# Side-chain replacements in a nanobody designed against a bacterial PIN domain-containing protein

The target is a bacterial PIN domain-containing protein with the sequence: MRYLLDTHAILWWRQDDPRLPHRIDALLQSTENEILFSQVSLWEIAIKRSLGKLKLEGSLEEFVDGLRNEQGFVMLPLDVSHFTRLETLPYHHGDPFDRLLIAQAMEIGAIAVTDDAAWKKYRVKTRW

The starting nanobody, numbered sequentially like the target, is: EVQLVESGGGLVQAGGSLRLSCVASGITIEDGILAWYRQPPGNERDWVATIWGGATYYADSVKGRFTVSRDNAKNTLYLQMNSLEPEDTATYYCWDRLLEIWGQGTLVTVSS

Predicted complex (target, then binder):
Amino acid sequence: MRYLLDTHAILWWRQDDPRLPHRIDALLQSTENEILFSQVSLWEIAIKRSLGKLKLEGSLEEFVDGLRNEQGFVMLPLDVSHFTRLETLPYHHGDPFDRLLIAQAMEIGAIAVTDDAAWKKYRVKTRW
Amino acid sequence: EVQLVESGGGLVQAGGSLRLSCVASGITIEDGILAWYRQPPGNERDWVATIWGGATYYADSVKGRFTVSRDNAKNTLYLQMNSLEPEDTATYYCWDRLLEIWGQGTLVTVSS
């Protein structure tokens, strides 16, 4: 199964945060699943770090390397098709980061790992 | 300390208008992604409107009736609510998306 993490899921996984449900932790460890994280989430993380709202150990590059090389997660780059889908995405949610993540999940047919109920207003499968 | 403080709520008859204010301190709202949410009695908090840069976005239920704006000189976010309906009854909150800070809310009651 192909999963796309929302930004909080990425952070909680990397930090071993107990707010991440055990079943999601097991899902992310399964070798049968392809786990994706978006460049959109990296953009949000970079902004929050620049504002002093989010602290990571080490650099953003080291954080990304950990996700890719230690966890085996796949980085999902932005593509024109994601923006094309965003242009027609209904406004059930006003959050620009989440709206682009939703567009990516729809475009690639991924299941979103998120506890945000606003995602359920879109035709995207969610797991939490 | 960063704070968002809402005001302008009250009791209004259906068809009426109200203007809500959200005064920010400790941050500059010009660069922010700011939103209004509302929580009807006994229900979850629902998105109402967002302002980011020069762009505004609205939930379908309020589109054409509500207008979000800001006054950068006063560091204040506004919600102009026209043609109010009883279904608009809720506690209204302002929200800073990037700092993840809520105001304390202001109650709007729309009577029939």
């Amino acid at each position: 199964m192909r999963y796309l993490l929302d930004t909080h899921a990425i952070l909680w996984w990397r930090q071993d945060d107990p707010r991440l449900p055990h079943r999601i932790d097991a899902l992310l460890q399964s070798t049968e699943n392809e786990i994706l994280f978006s460049q959109v989430s990296l953009w949000e993380i970079a902004i929050k770090r620049s504002l002093g709202k989010l602290k990571l150990e080490g650099s953003l590059e080291e954080f990304v390397d950990g996700l890719r090389n230690e966890q085996g997660f796949v980085m999902l780059p932005l593509d024109v098709s994601h923006f094309t889908r965003l242009e027609t995405l209904p406004y059930h949610h006003g959050d620009p980061f989440d709206r682009l993540l939703i567009a990516q999940a729809m475009e690639i047919g991924a299941i979103a790992v998120t506890d945000d109920a606003a995602w359920k207003k879109y035709r995207v499968k969610t797991r939490w | 300390e960063v704070q968002l403080v809402e005001s302008g709520g009250g009791l209004v008859q259906a068809g009426g208008s109200l203007r809500l204010s959200c005064v920010a301190s400790g941050i500059t709202i010009e660069d922010g992604i700011l939103a209004w949410y509302r929580q009807p009695p006994g229900n979850e908090r629902d998105w109402v409107a967002t302002i980011w840069g020069g762009a505004t976005y609205y939930a379908d239920s309020v589109k054409g009736r509500f207008t979000v704006s800001r006054d950068n000189a006063k560091n204040t976010l506004y919600l102009q609510m026209n043609s109010l309906e009883p279904e608009d009854t809720a506690t209204y909150y302002c929200w800073d998306r990037l700092l993840e800070i809520w105001g304390q809310g202001t109650l709007v009651t729309v009577s029939s």

All structures and effects on binding described here are computed, not measured.

## CDR2 and the target loop around Y91

The first variant replaces A with L at binder position 59, and no appreciable change in affinity is expected. Both side chains only graze target Y91, so the added bulk seems to find little use, although binder T50 gains a hydrogen bond to the backbone of target G94. The starting design remains the running best.

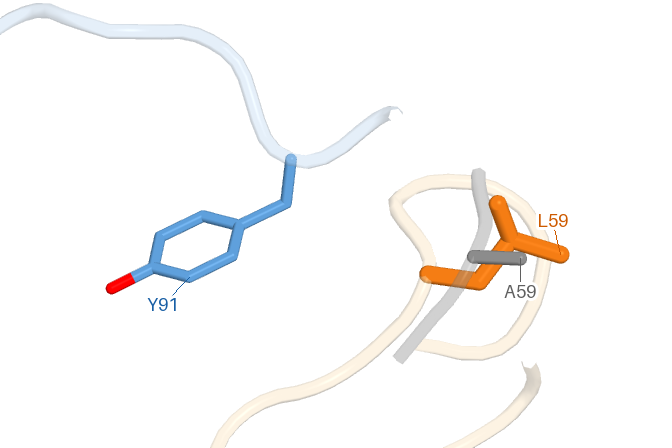
A to L at position 59 beside target Y91, with the old side chain gray, the new one orange and target residues blue. Only one of the repeated predictions is pictured each time, with dashes for its possible hydrogen bonds; the description keeps to bonds found in a majority of the models.

## CDR3 and the charged residues facing it

Replacing L with D at position 99 is expected to enhance affinity greatly. The leucine rests on target L51 and hydrogen-bonds through the backbone to target K53, whereas the aspartate lies against K53 and forms a salt bridge with it. Charge pairing probably suits this loop lysine better than hydrophobic contact nearby. Among other shifts, binder D46 gains a salt bridge with target K121 and binder W52 reaches target W43. This variant becomes the running best.

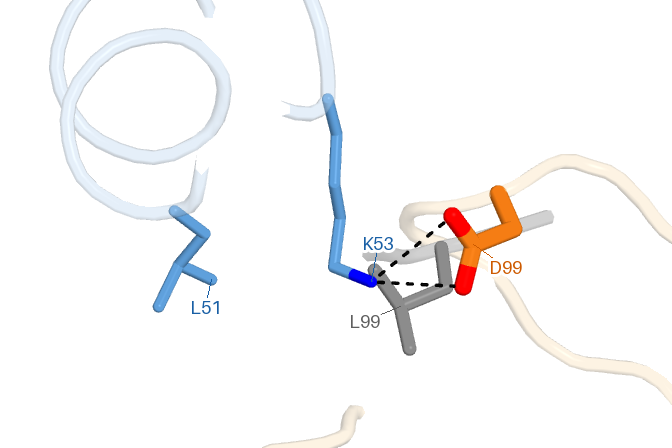
L to D at position 99, with target L51 and K53.

The next variant combines Y to F at position 58 with D to Y at position 99, and is expected to reduce affinity. Either aromatic at 58 scarcely meets target Y91. Binder Y99 gives up the salt bridge with target K53 and returns to the leucine's arrangement, against target L51. The lost charge is the likelier cause, and D99 is kept.

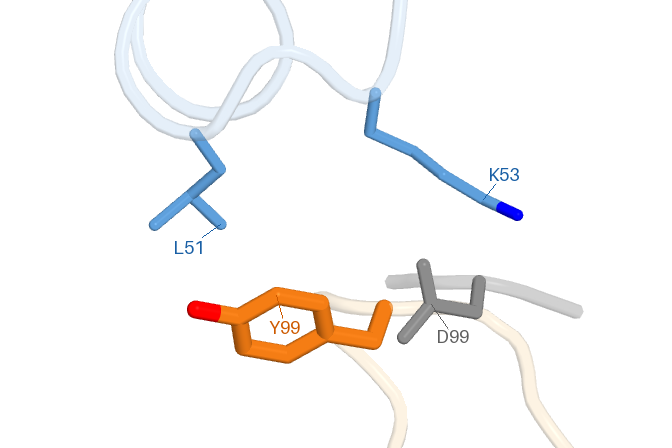
D to Y at position 99, with target L51 and K53.

A large reduction in affinity is expected from E to H at position 100. The binder's glutamate hydrogen-bonds to target H8 and forms a salt bridge with target K48, despite the like charge of target E44 nearby. Histidine lies against target H8 and W12 but makes neither polar bond. Ring contact appears to be a poor substitute for a carboxylate here.

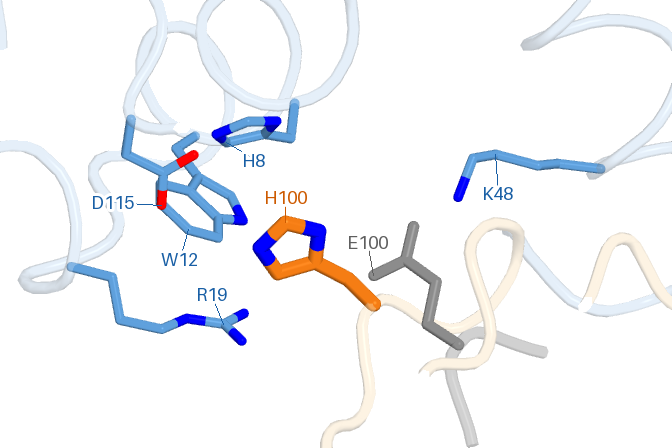
E to H at position 100, with target residues including H8, W12 and K48.

Making R to T at position 97 together with E to D at position 100 is expected to reduce affinity sharply. In the running best, binder R97 forms salt bridges with target E44 and D95, while binder E100 engages target H8 and K48. The variant cannot be placed reliably on the target, so its contacts are unknown. Removing one charge and shortening the reach of another may both contribute.

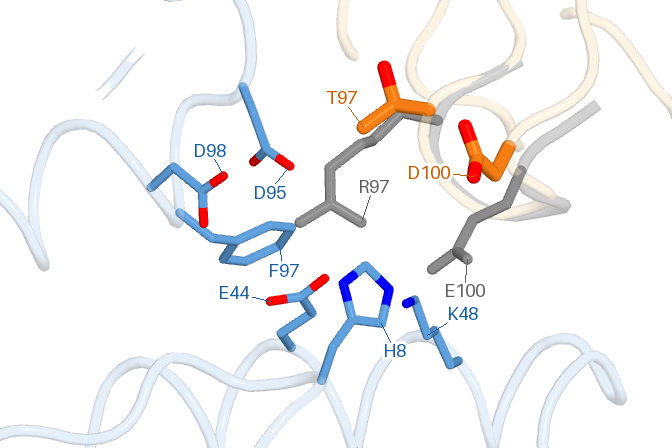
R to T at position 97 and E to D at position 100, with target residues including H8, E44, K48 and D95.

On its own, D to Y at position 99 is expected to reduce affinity. The tyrosine again trades the salt bridge with target K53 for contact with target L51, and binder L98 slips away from target K48 and K53. This replacement is therefore enough to account for the earlier decline alongside F58.

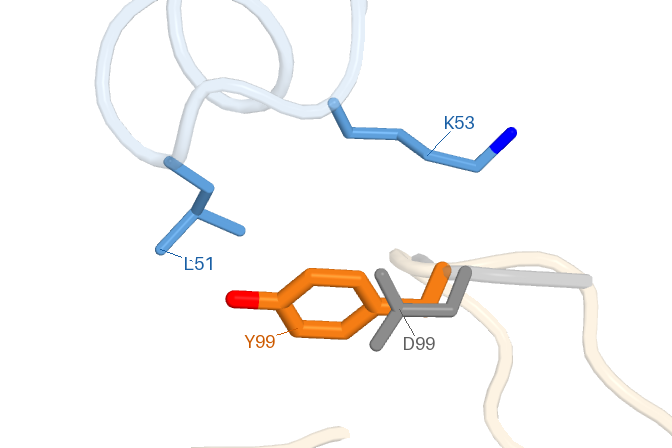
D to Y at position 99, shown against target L51 and K53.

## The target's 91–97 segment and neighboring helix

Enhanced affinity is expected when Y to F at position 57 is paired with R to K at position 97. Binder F57 sits against target Y91 as the tyrosine does. Binder K97 preserves the salt bridges with target E44 and D95 and the contact with target F97, and framework W47 regains target H92. Such similar contacts do not explain the gain, and neither replacement can be credited alone. Both enter the running best.

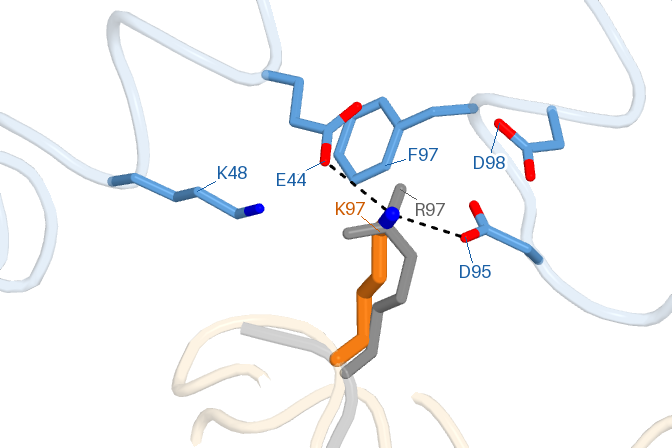
R to K at position 97, with target residues including E44, K48, D95 and F97.

The combination of Y to W at position 58 and L to I at position 98 is expected to reduce affinity. Binder position 58 stays at the fringe of target Y91. Binder L98 lies across target I47, K48 and K53, while isoleucine exchanges I47 for L51, and binder K97 loses contact with target F97. Branching closer to the backbone may fit this helix less well, though W58 could share the blame.

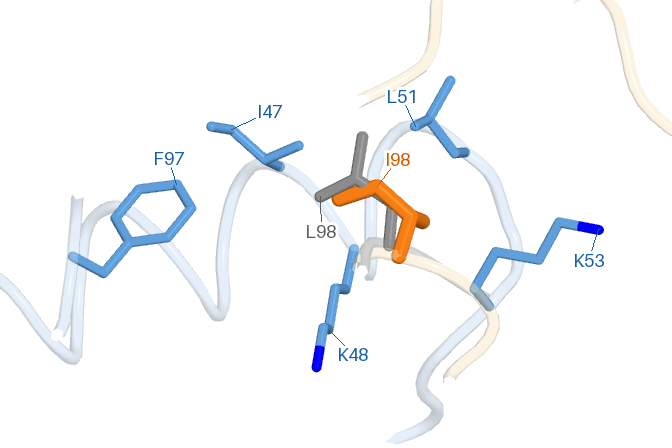
L to I at position 98, with target I47, K48, L51, K53 and F97.

Introducing F to W at position 57 with A to L at position 59 is expected to enhance affinity. Where the phenylalanine meets only target Y91, tryptophan also covers G94 and P96 and hydrogen-bonds to the G94 backbone. Its broad ring and NH donor seem well matched to this loop. Binder L59 merely brushes target Y91 and H92 and makes little difference in the starting design, so W57 is the likelier contributor. The running best takes both.

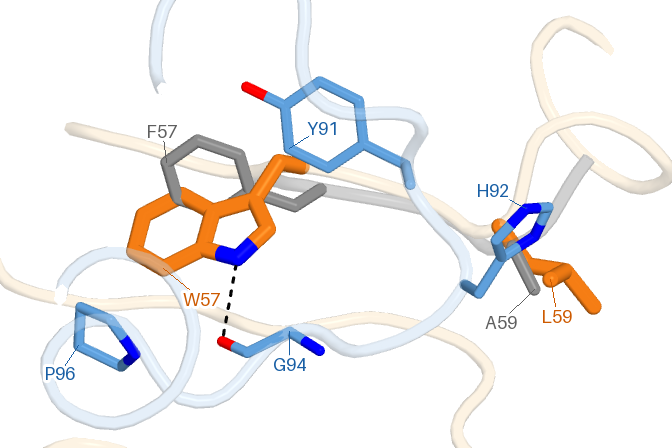
F to W at position 57 and A to L at position 59, with target Y91, H92, G94 and P96.

With L to G at position 98, expected affinity falls steeply. Glycine has no side chain to lay over target I47 and makes only glancing contact with target K48 and K53. Lost hydrophobic packing is a plausible cause, perhaps compounded by a more flexible backbone among the charged residues of CDR3.

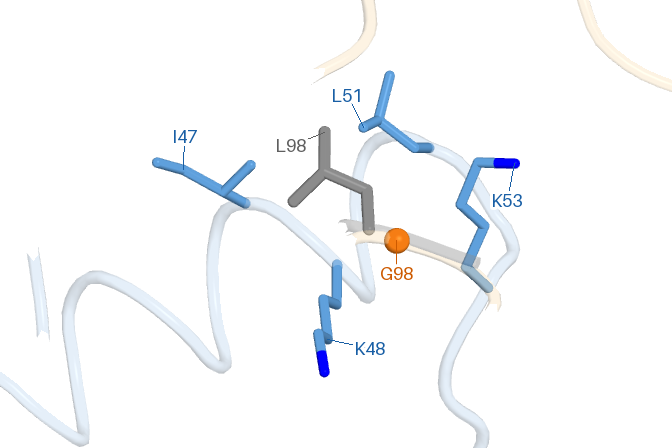
L to G at position 98, with target I47, K48, L51 and K53.

## The periphery and center of the interface

T to D at position 28 in CDR1, together with G to S at position 54 in CDR2, is expected to leave affinity about the same. Neither binder position holds a lasting contact with the target before or after, so the added charge and hydroxyl apparently have no partner. The running best is unchanged.

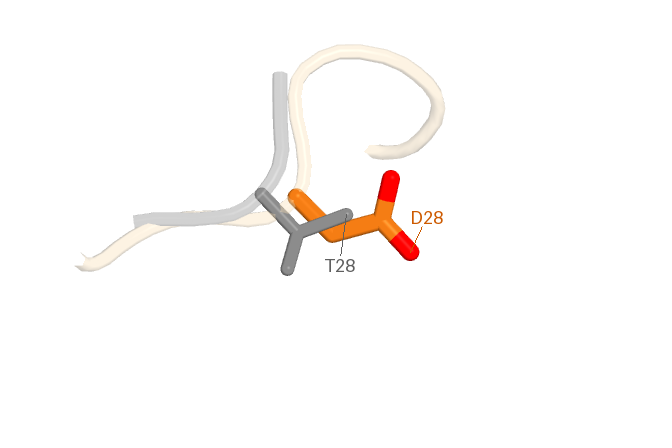
T to D at position 28, with no target residue close enough to be drawn.

K to R at position 97 with L to Y at position 98 is expected to reduce affinity. The arginine keeps both salt bridges, to target E44 and D95, but loses contact with target F97. The tyrosine reaches target L51 and F97 while leaving K48. Its larger ring may crowd its neighbor, although the return to arginine could itself be part of the cost.

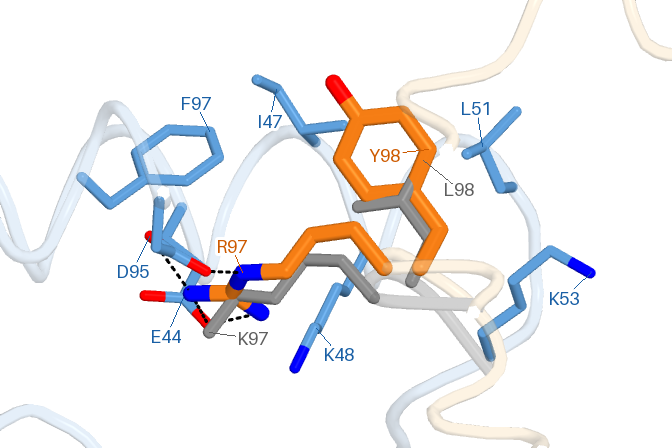
K to R at position 97 and L to Y at position 98, with target residues including E44, I47, K48, D95 and F97.

Little change in affinity is expected from T to D at position 28 combined with Y to V at position 58. Binder D28 stays clear of the target, and V58, like the tyrosine, hardly reaches target Y91. Binder D60 now lies against Y91 and hydrogen-bonds to its backbone, without evident benefit. Neither replacement is carried forward.

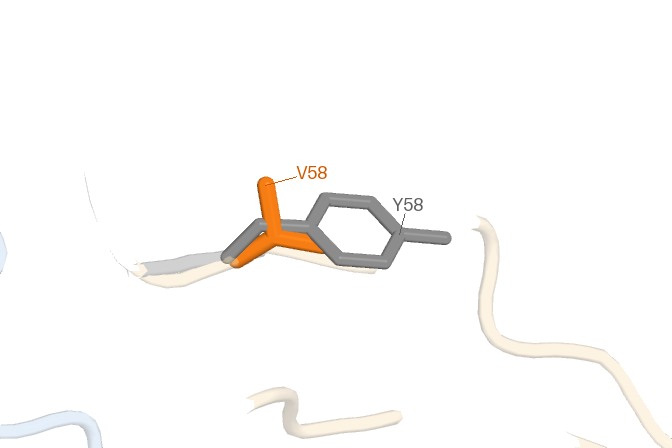
Y to V at position 58, with no target residue near enough to be drawn.

Alone, Y to V at position 58 is likewise expected to leave affinity essentially unchanged. The same contacts between binder D60 and target Y91 appear, which ties them to the valine. An aromatic ring seems unnecessary at this marginal position, but the running best retains Y58.

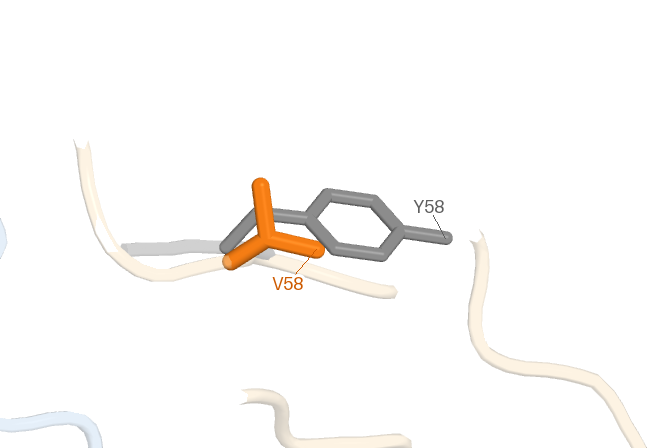
Y to V at position 58, shown without target residues because none is close enough.

## CDR3 and the target surface around K48

A variant carrying K to V at position 97 and E to D at position 100 is expected to reduce affinity greatly. Valine still touches target D95 but cannot form the lysine's salt bridges. Aspartate keeps the glutamate's charge yet holds no stable target contact, suggesting that it is too short to reach target H8 and K48. Binder W57 also loses target G94 and P96, so the disturbance extends into CDR2.

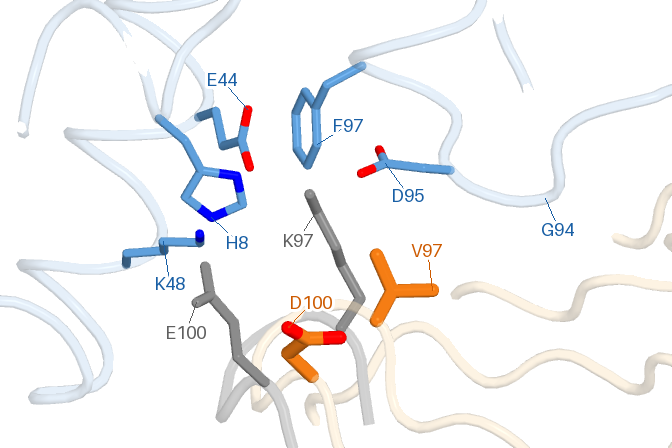
K to V at position 97 and E to D at position 100, with target residues including H8, E44, K48 and D95.

Reduced affinity is expected for T to I at position 50 with L to F at position 98. Binder I50 touches target G94 but lacks the hydroxyl with which threonine can bond to that backbone. Binder F98 keeps target I47 and K48 and adds L51 and F97, but leaves K53. Either the lost hydrogen bond or the bulkier ring could be responsible.

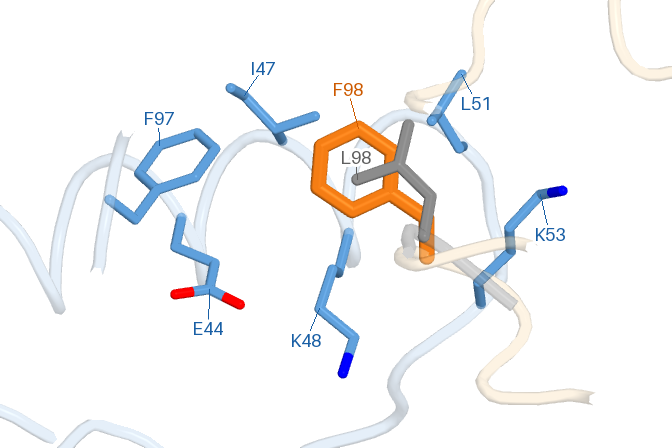
L to F at position 98, with target residues including I47, K48, L51, K53 and F97.

Together, D to S at position 99 and E to T at position 100 are expected to cause a large reduction in affinity. Serine stays against target K53 without the salt bridge, while threonine loses target H8 and only skims K48. Small hydroxyl side chains apparently cannot stand in for the two acids that pair with these lysines.

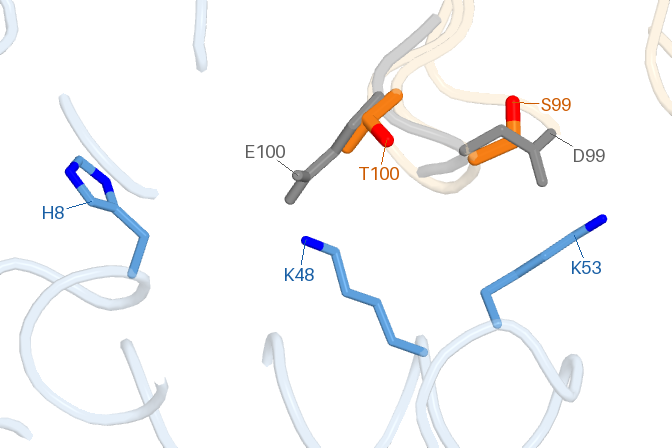
D to S at position 99 and E to T at position 100, with target H8, K48 and K53.

## What the target favors

The best design overall differs from the start by Y to W at position 57, A to L at position 59, R to K at position 97 and L to D at position 99. Its interface is modelled with confidence, and its affinity is expected to be greatly enhanced.

Its sequence is: EVQLVESGGGLVQAGGSLRLSCVASGITIEDGILAWYRQPPGNERDWVATIWGGATWYLDSVKGRFTVSRDNAKNTLYLQMNSLEPEDTATYYCWDKLDEIWGQGTLVTVSS

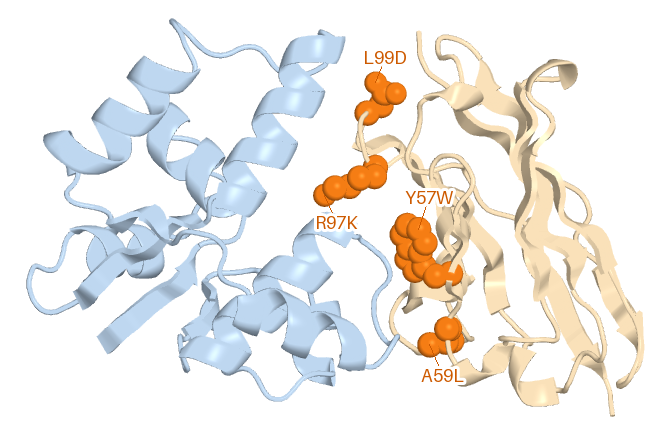
The final complex, with the target pale blue, the binder pale orange and side chains that differ from the start as orange spheres.

The predictions favor a CDR3 that complements the target's charges. Binder position 97 calls for a long basic side chain between target E44 and D95, with lysine possibly preferable to arginine. Position 99 favors aspartate against target K53, and position 100 favors glutamate, which reaches both target H8 and K48. Between them, leucine at 98 covers target I47, and no variant with a smaller, differently branched or aromatic residue there does as well.

Along the target's 91–97 segment, the models favor tryptophan at binder position 57 and probably threonine at 50, both hydrogen-bonded to the backbone of target G94. Binder I33, W47 and W52 supply further packing and D46 pairs with target K121, though none of these is varied. Binder positions 28, 54, 58 and 59 appear tolerant and offer little alone. The changes to avoid, by these predictions, are those that remove a charge at binder position 97, 99 or 100, shorten the acid at 100, or strip away the side chain at 98.